The chemical problem at this site on mL53, a protein of the large mitochondrial ribosomal subunit from Octopus, was how to cover exposed hydrophobic side chains on a helix, adjacent strands and a loop while accommodating the charged and polar groups among them. The binder was a nanobody, and both chains are numbered sequentially. All structures and binding changes came from computational prediction, and none was measured.

Target sequence: MAVTPVHITKQVIKRLSKVNLRPVKRIAFTFNPFVGDVISLRECLFHLNSRKILGTNPKVTMKVDVKSNLCDPVMEVNYNDDTTTLYKTKNLTSLEIIDNFLQNLDSKAVVEESPILTKKSKKRH

Starting nanobody: QVQLVESGGGLVQAGGSLRLSCAASGSISFYDLRGWYRQAPGKQRELVAAIFGNDNPNYADSVKGRFTLSRDNAKNTVYLQMNSLKPEDTAVYYCNVDSMRQYWGQGTQVTVSS

Predicted structure:
């Protein structure tokens, strides 16, 4: 990576400032800390697992599977709509991963909204 | 800054037990990865056991069923209970706390005689 870790970290924090995990069921992180490039995976793991971000969805589960064998680092997101996105983080920056994740969250937040909830309750505003 | 204090290593006969402790001091998150790694002479450092937050621990295949990792959040301490020890468990055991920055203990020797 040509970009310094400090710049990547600041940009990830900025991107996550308004994140909402409501569409997410589970995020799983798998890695061996002594093989492969795990810097991006670790940044995603620790930035997403903050009190503020976890508070956006108290039901979300985070699974961390630290391996002792050879494996590629993987971040897997399972959404409430039963779809799954897998990030093979070895050759991605944490910023690239987080940008894609946020795009997926935005598209799923629109789908998960229910127009039925707005019809009769609008008159009580 | 985080400081780690390891204890509990030593010499034990095969089949015996030891309990390692790692107390962390300083300001740390409950959402961190803690555990033990070990390094035998001439080998690479390898995972023994790790726990993220209050989740269930992960174990290396070679220690499953024999070692138990537990966490006491009030004391900011993790414990590794090592039962049914074998000579191949002989290594320096390192405590690790990973919370965006990695902190390592100085290591404690565990020697299992046959």
């Amino acid at each position: 990576m040509a970009v310094t870790p400090v710049h990547i970290t600041k940009q990830v924090i900025k991107r996550l400032s308004k994140v909402n995990l409501r569409p997410v069921k589970r995020i799983a992180f798998t890695f061996n800390p002594f093989v492969g490039d795990v810097i991006s995976l670790r940044e995603c793991l620790f930035h997403l697992n903050s009190r503020k971000i976890l508070g956006t969805n108290p039901k979300v589960t985070m699974k961390v599977d630290v391996k002792s064998n050879l494996c590629d680092p993987v971040m897997e997101v399972n959404y409430n709509d039963d779809t799954t996105t897998l990030y093979k983080t070895k050759n991605l920056t944490s910023l690239e991963i987080i940008d894609n994740f946020l795009q997926n969250l935005d598209s799923k937040a629109v789908v998960e909204e229910s127009p039925i909830l707005t019809k009769k309750s609008k008159k009580r505003h | 800054q985080v400081q780690l204090v390891e204890s509990g290593g030593g010499l034990v006969q095969a089949g015996g037990s030891l309990r390692l402790s790692c107390a962390a001091s300083g300001s740390i998150s409950f959402y961190d990865l803690r555990g033990w790694y070990r390094q035998a002479p001439g080998k690479q450092r390898e995972l023994v056991a790790a726990i993220f937050g209050n989740d269930n621990p992960n174990y290396a295949d070679s220690v499953k069923g024999r070692f138990t990792l537990s966490r006491d959040n009030a004391k900011n301490t993790v414990y590794l209970q090592m039962n049914s020890l074998k000579p191949e468990d002989t290594a320096v055991y390192y405590c690790n706390v990973d919370s965006m920055r990695q902190y390592w203990g100085q290591g404690t020797q565990v020697t299992v005689s046959s």

In the starting model, the binder's Tyr31 and Phe52 lay against the target helix around Asn49, while its Asp98 and Met100 met the target's Arg42 and Phe46. The nanobody framework covered the target's Pro33 and Phe34 and reached Val66. Each variant was compared with the baseline, the best design up to that point.

Carrying Tyr31→Leu/Asn58→Ile, the binder was probably much weaker than the baseline. Tyr31, in CDR1, had rested on the target's Asn49 and Leu54, and Asn58, in CDR2, had touched the target's Asp65 and hydrogen-bonded to the Val66 backbone. No reliable complex emerged, so the loss could not be divided between the ring and the amide.

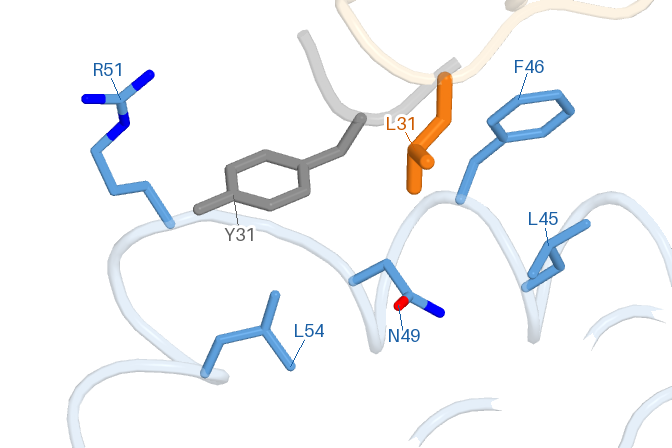
Tyr31→Leu near the target's Asn49 and Leu54, with the old side chain gray, the new one orange and target residues blue. Only one of the repeated predictions is pictured each time, with dashes for its possible hydrogen bonds; the description keeps to bonds found in a majority of the models.

My read on Asp55→Pro/Asp98→Tyr was a probable large loss of affinity. Asp55, in CDR2, had only grazed the target strand at Met62 to Val64, but Asp98, in CDR3, had formed a salt bridge with the target's Arg42. Tyrosine cannot supply that charge, and proline restricts a loop's backbone. Either might explain why the variant found no convincing placement.

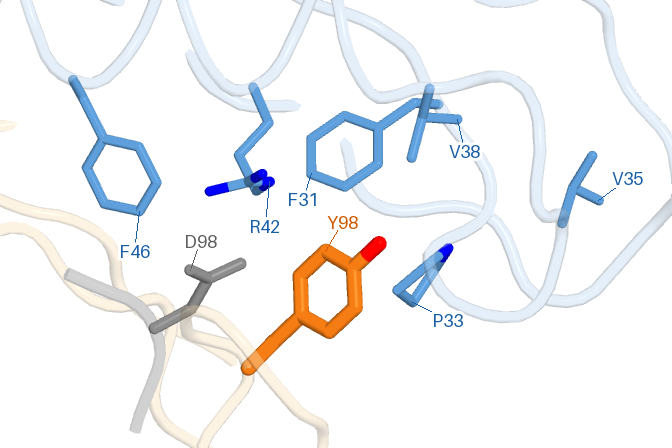
Asp98→Tyr with the target's Phe31, Arg42 and Phe46.

One would have expected Phe52→Tyr/Asp98→Lys to bind far more weakly than the baseline. Phe52, in CDR2, had nestled among the target's Leu45, Phe46, Asn49 and Val64. The replacements added a hydroxyl in largely nonpolar surroundings and a positive charge beside the target's Arg42. Both were plausible liabilities, but the modelled complex was too uncertain to separate them.

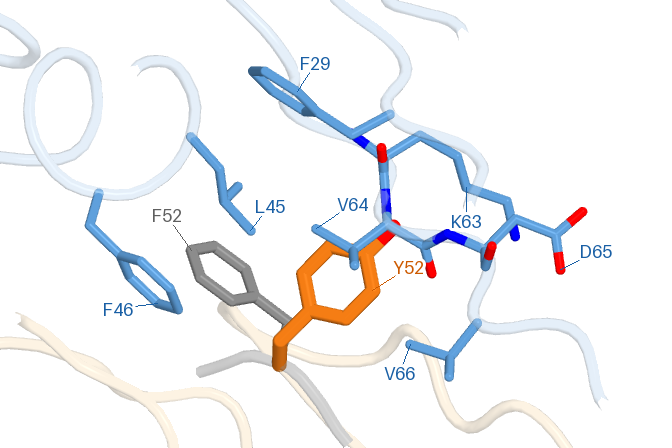
Phe52→Tyr, overlaid on the baseline's pose, with the target's Leu45, Phe46 and Val64.

For Leu33→Ile, the prediction was essentially unchanged affinity. This CDR1 side chain went from touching the target's Val66 to touching Phe31, Phe46 and Val64 as well, while the binder's Phe52 lost Phe46. The hydrophobic patch apparently accepted either isomer, and the wider contact brought no advantage. Leucine stayed.

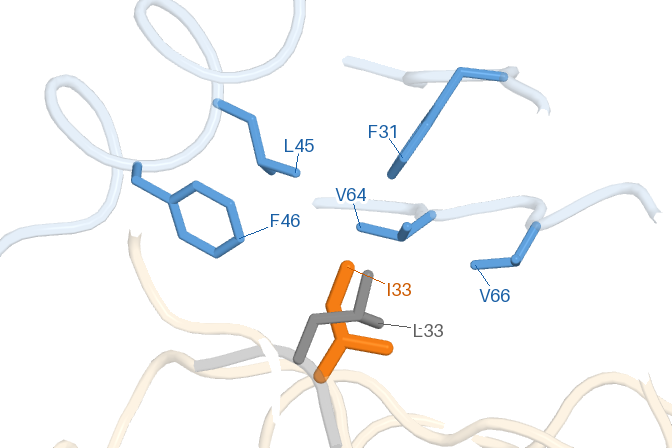
Leu33→Ile with the target's Phe31, Phe46, Val64 and Val66.

Relative to the baseline, Ser99→Arg strengthened the predicted association. Serine, in CDR3, had hardly reached the target's Phe46, whereas arginine lay against it, and its long chain and flat guanidinium are well suited to an aromatic ring. The binder's Phe52 and Asp98 gave up their contacts with that ring, and its Leu33 gained the target's Phe31. This variant became the baseline.

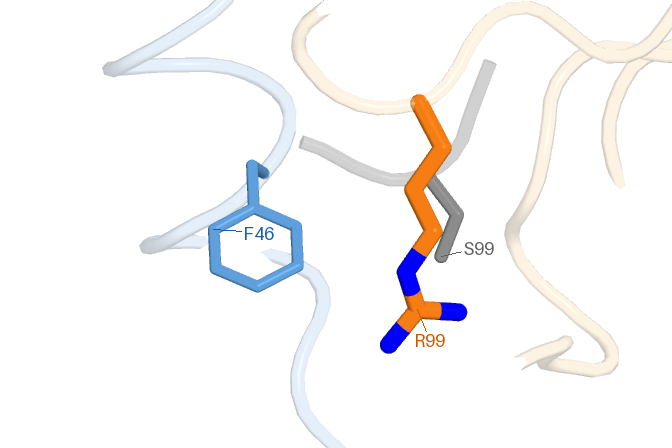
Ser99→Arg beside the target's Phe46.

With Leu33→Trp/Asp98→Trp, the binder was probably far weaker. Leu33 had fitted against the target's Phe31, Val64 and Val66, and Asp98 had paired with the target's Arg42. No trustworthy binding geometry remained. Two indoles may have crowded the interface, and the salt bridge was forfeited as well.

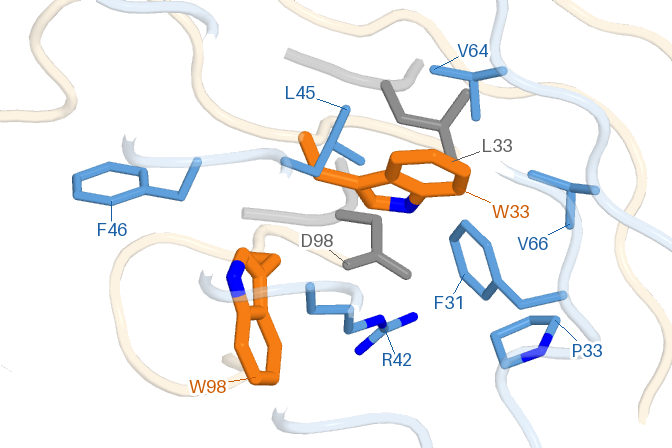
Leu33→Trp/Asp98→Trp with the target's Phe31, Arg42, Val64 and Val66.

I read Asn58→Gly as a likely loss of affinity. Asparagine had hydrogen-bonded to the backbone of the target's Val66, and glycine made no lasting contact. The missing bond may have mattered, as may the extra flexibility that glycine gives a chain.

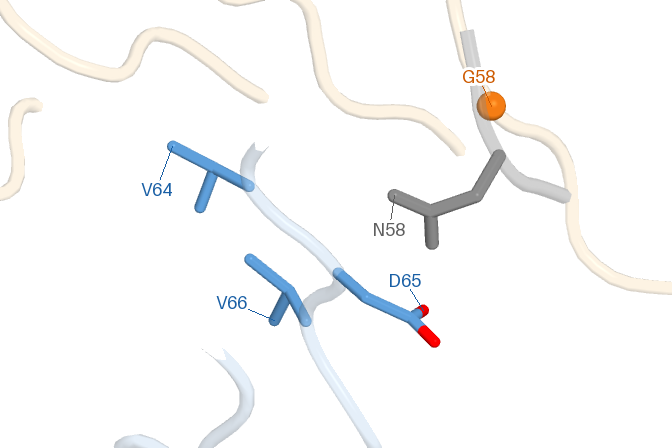
Asn58→Gly near the target's Val64, Asp65 and Val66.

Phe30→Trp/Met100→Tyr was expected to bind more weakly than the baseline. Position 30, in CDR1, had no persistent target contact with either ring. In CDR3, methionine had spanned the target's Glu43 and Phe46, but tyrosine kept only Phe46, and the binder's Arg99 lost its contact there. The rigid ring may have disturbed its neighbor, although an indirect effect of the tryptophan remained possible.

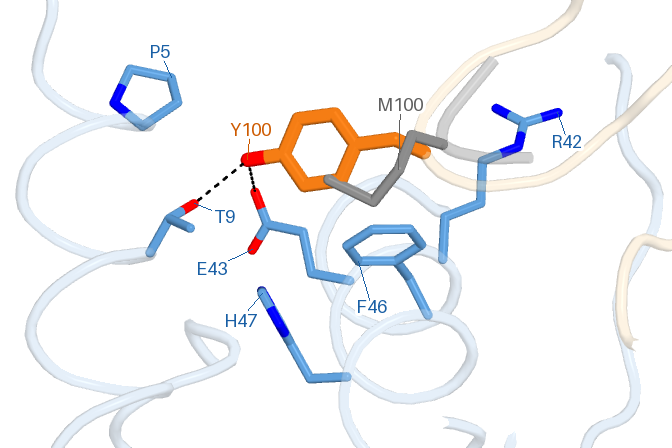
Met100→Tyr with the target's Arg42, Glu43 and Phe46.

The predicted outcome of Phe52→Ala/Asp55→Asn was reduced affinity. Alanine lost the target's Leu45 and only brushed Asn49 and Val64. Asn55 gained a hydrogen bond to the target's Met62 backbone, and the binder's Tyr31 gained one to Asn49, along with contacts to the target's Ser50 and Arg51. These additions seemingly could not make up for the missing phenyl ring.

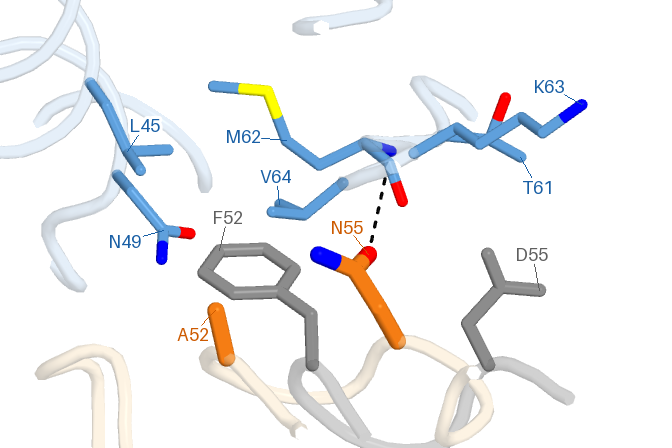
Phe52→Ala/Asp55→Asn with the target's Leu45, Asn49, Met62 and Val64.

Against the baseline, Phe52→Ser weakened the modelled association. Serine hydrogen-bonded to the target's Asn49 and still touched Val64, and the binder's Tyr31 made the same new contacts as in the alanine variant. The target's Leu45 again went untouched. Made alone, this replacement suggested that nonpolar coverage was worth more here than an added hydrogen bond.

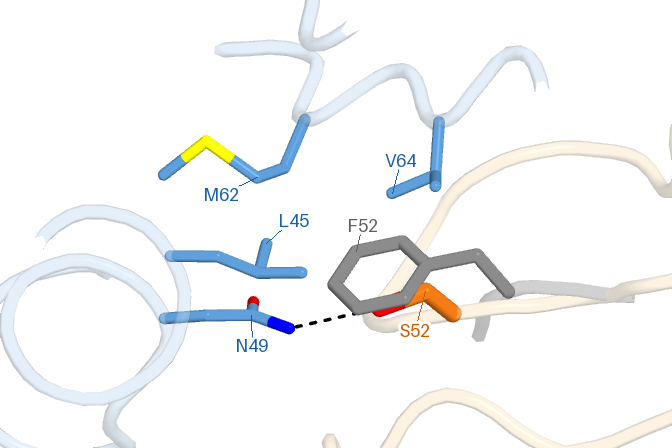
Phe52→Ser with the target's Leu45, Asn49 and Val64.

Carrying Phe30→Trp/Leu33→Phe, the nanobody was probably a much weaker binder. It could not be placed on the target with any assurance. Since Phe30 had made no stable contact, I suspected that a ring at position 33 was too bulky for leucine's place against the target's Phe31, Val64 and Val66, though the pairing left this unproven.

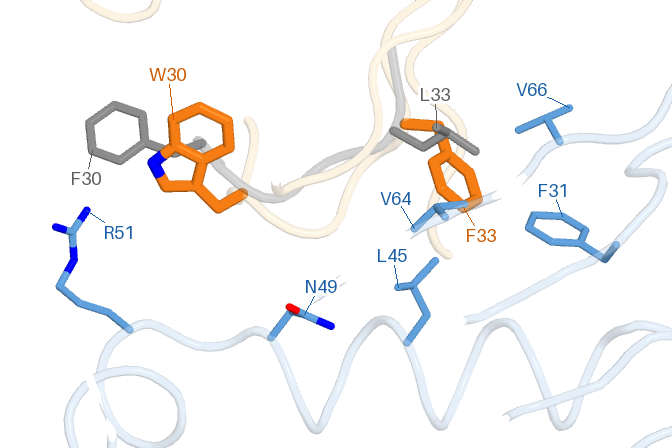
Phe30→Trp/Leu33→Phe, overlaid on the baseline's pose, with the target's Phe31, Val64 and Val66.

My reading of Phe30→Ile/Met100→Leu was a probable gain in affinity. Position 30 remained clear of the target, leucine kept methionine's contacts with the target's Glu43 and Phe46, and the binder's Asn58 actually lost its hydrogen bond to the target's Val66. The contacts therefore did not explain the gain. Leucine may pay less than flexible methionine to be held still, but neither replacement was tested alone. Both passed into the baseline.

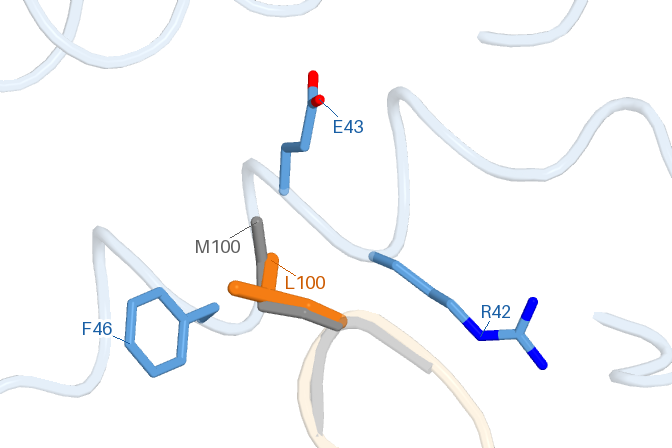
Met100→Leu with the target's Arg42, Glu43 and Phe46.

One would have expected Ala50→Gly/Asp98→Asn to bind much less tightly. Ala50, in CDR2, had only skimmed the target's Val66, and glycine lost even that. Asn98 still touched the target's Arg42, but a neutral hydrogen bond replaced the salt bridge. With the shape so nearly preserved, the lost charge seemed the likelier cause, though glycine could also have loosened the nanobody.

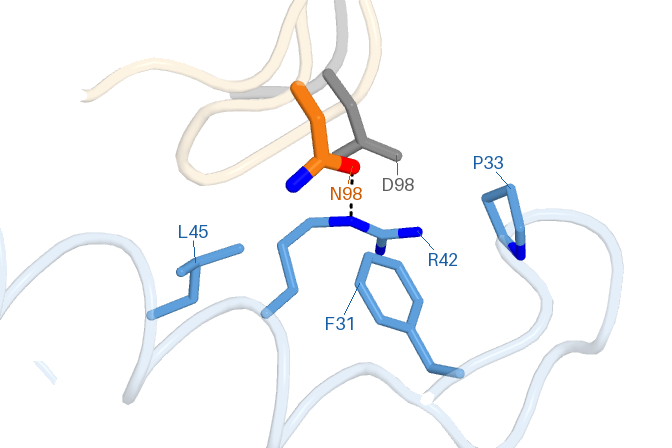
Asp98→Asn with the target's Phe31, Pro33 and Arg42.

For Gln102→Glu, the prediction was lower affinity. Glutamine, in CDR3, had been at the fringe of the target's Pro33, Phe34 and Arg42, and glutamate formed a salt bridge with Arg42. That new contact did not account for the result. Perhaps a second carboxylate cost more to desolvate than it recovered from an arginine already paired with the binder's Asp98.

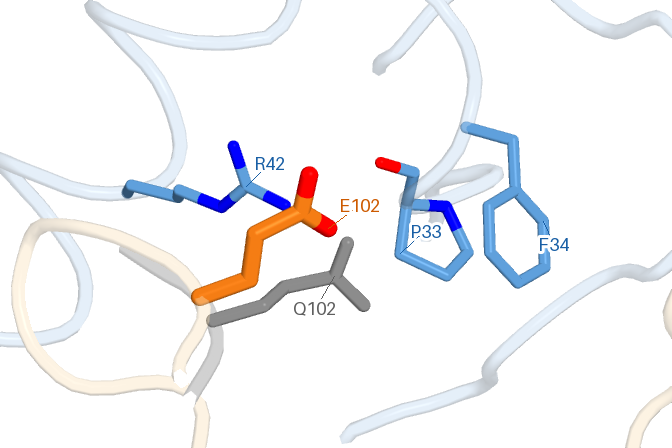
Gln102→Glu with the target's Pro33, Phe34 and Arg42.

Relative to the baseline, Phe52→His greatly weakened the predicted association. Phenylalanine had contacted the target's Leu45, Asn49, Met62 and Val64. Histidine kept Val64 and hydrogen-bonded to Asn49 but lost Leu45 and Met62. As with serine, polar bonding appeared a poor exchange for hydrophobic packing, even when a ring was retained.

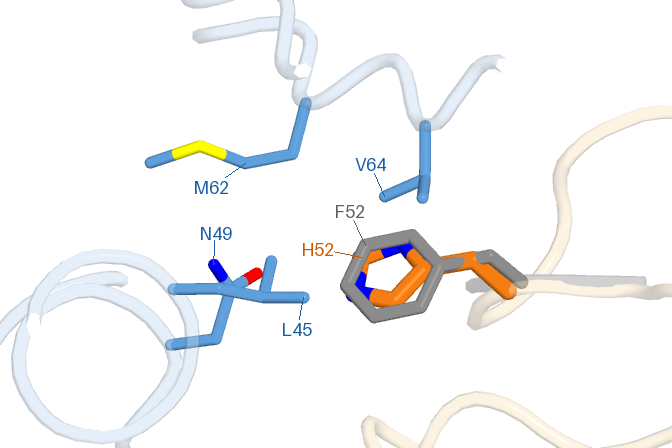
Phe52→His with the target's Leu45, Asn49, Met62 and Val64.

With Leu100→Ile, the binder was probably weaker than the baseline. Isoleucine held the target's Phe46 but no longer reached Glu43. The two side chains have the same composition, so this pointed to shape, with branching close to the backbone apparently fitting the helix surface less well.

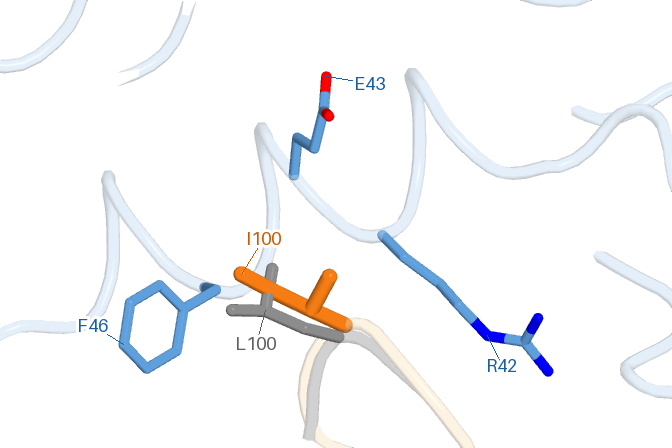
Leu100→Ile with the target's Arg42, Glu43 and Phe46.

I read Asp98→Glu/Leu100→Thr as a probable large loss of affinity. Glutamate preserved the salt bridge to the target's Arg42 and touched its Phe31, while threonine, like isoleucine, kept Phe46 and lost Glu43. The binder's Leu47 gained a backbone hydrogen bond to the target's Ser68, and its Gln102 settled against Arg42. The longer acid, the smaller polar residue at 100, or both may have spoiled the fit.

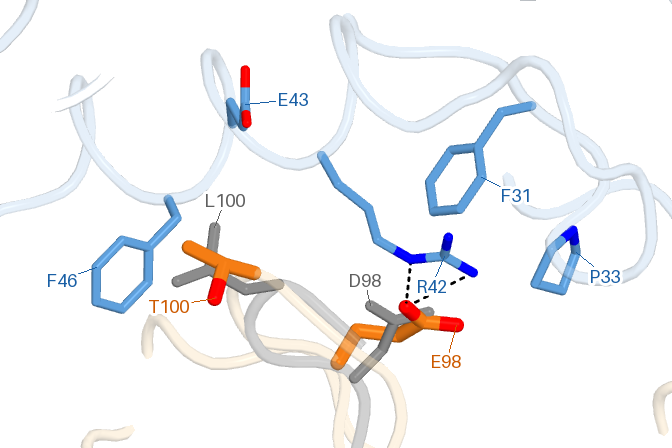
Asp98→Glu/Leu100→Thr with the target's Phe31, Arg42, Glu43 and Phe46.

The best design overall carried Phe30→Ile/Ser99→Arg/Met100→Leu. It had a confidently modelled interface and was predicted to bind far better than the starting nanobody.

Final sequence: QVQLVESGGGLVQAGGSLRLSCAASGSISIYDLRGWYRQAPGKQRELVAAIFGNDNPNYADSVKGRFTLSRDNAKNTVYLQMNSLKPEDTAVYYCNVDRLRQYWGQGTQVTVSS

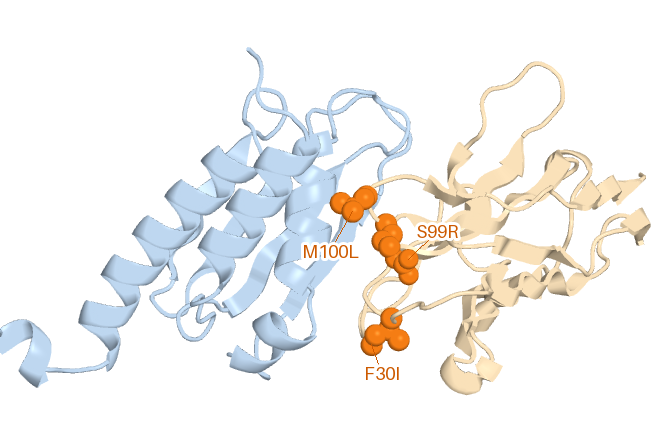
The final complex, with the target pale blue, the binder pale orange and side chains that differ from the start as orange spheres.

The predictions favored a binder that covered this target's hydrophobic surface with closely fitted side chains. That meant phenylalanine at binder position 52 against the target's Leu45, Met62 and Val64, and leucine or isoleucine at 33 against its Phe31, Val64 and Val66. In CDR3, they favored arginine at 99 on the target's Phe46 and leucine at 100 across its Glu43 and Phe46. Aspartate at 98 paired with the target's Arg42, and every variant that replaced it fared far worse, although each also carried a second replacement.

Around these, the final model kept the binder's Tyr31 on the target's Asn49 and Leu54, its Asp55 paired with Lys63, its Leu47 on Val66, and its Tyr37, Arg45 and Trp104 around Phe34. The predictions argued against small or polar residues at binder position 52, β-branching at 100, glycine at 58 and a second acid at 102, and less directly against aromatic bulk at 33 or 100. A new hydrogen bond or salt bridge was no assurance of tighter predicted binding, especially when it came at the expense of hydrophobic packing.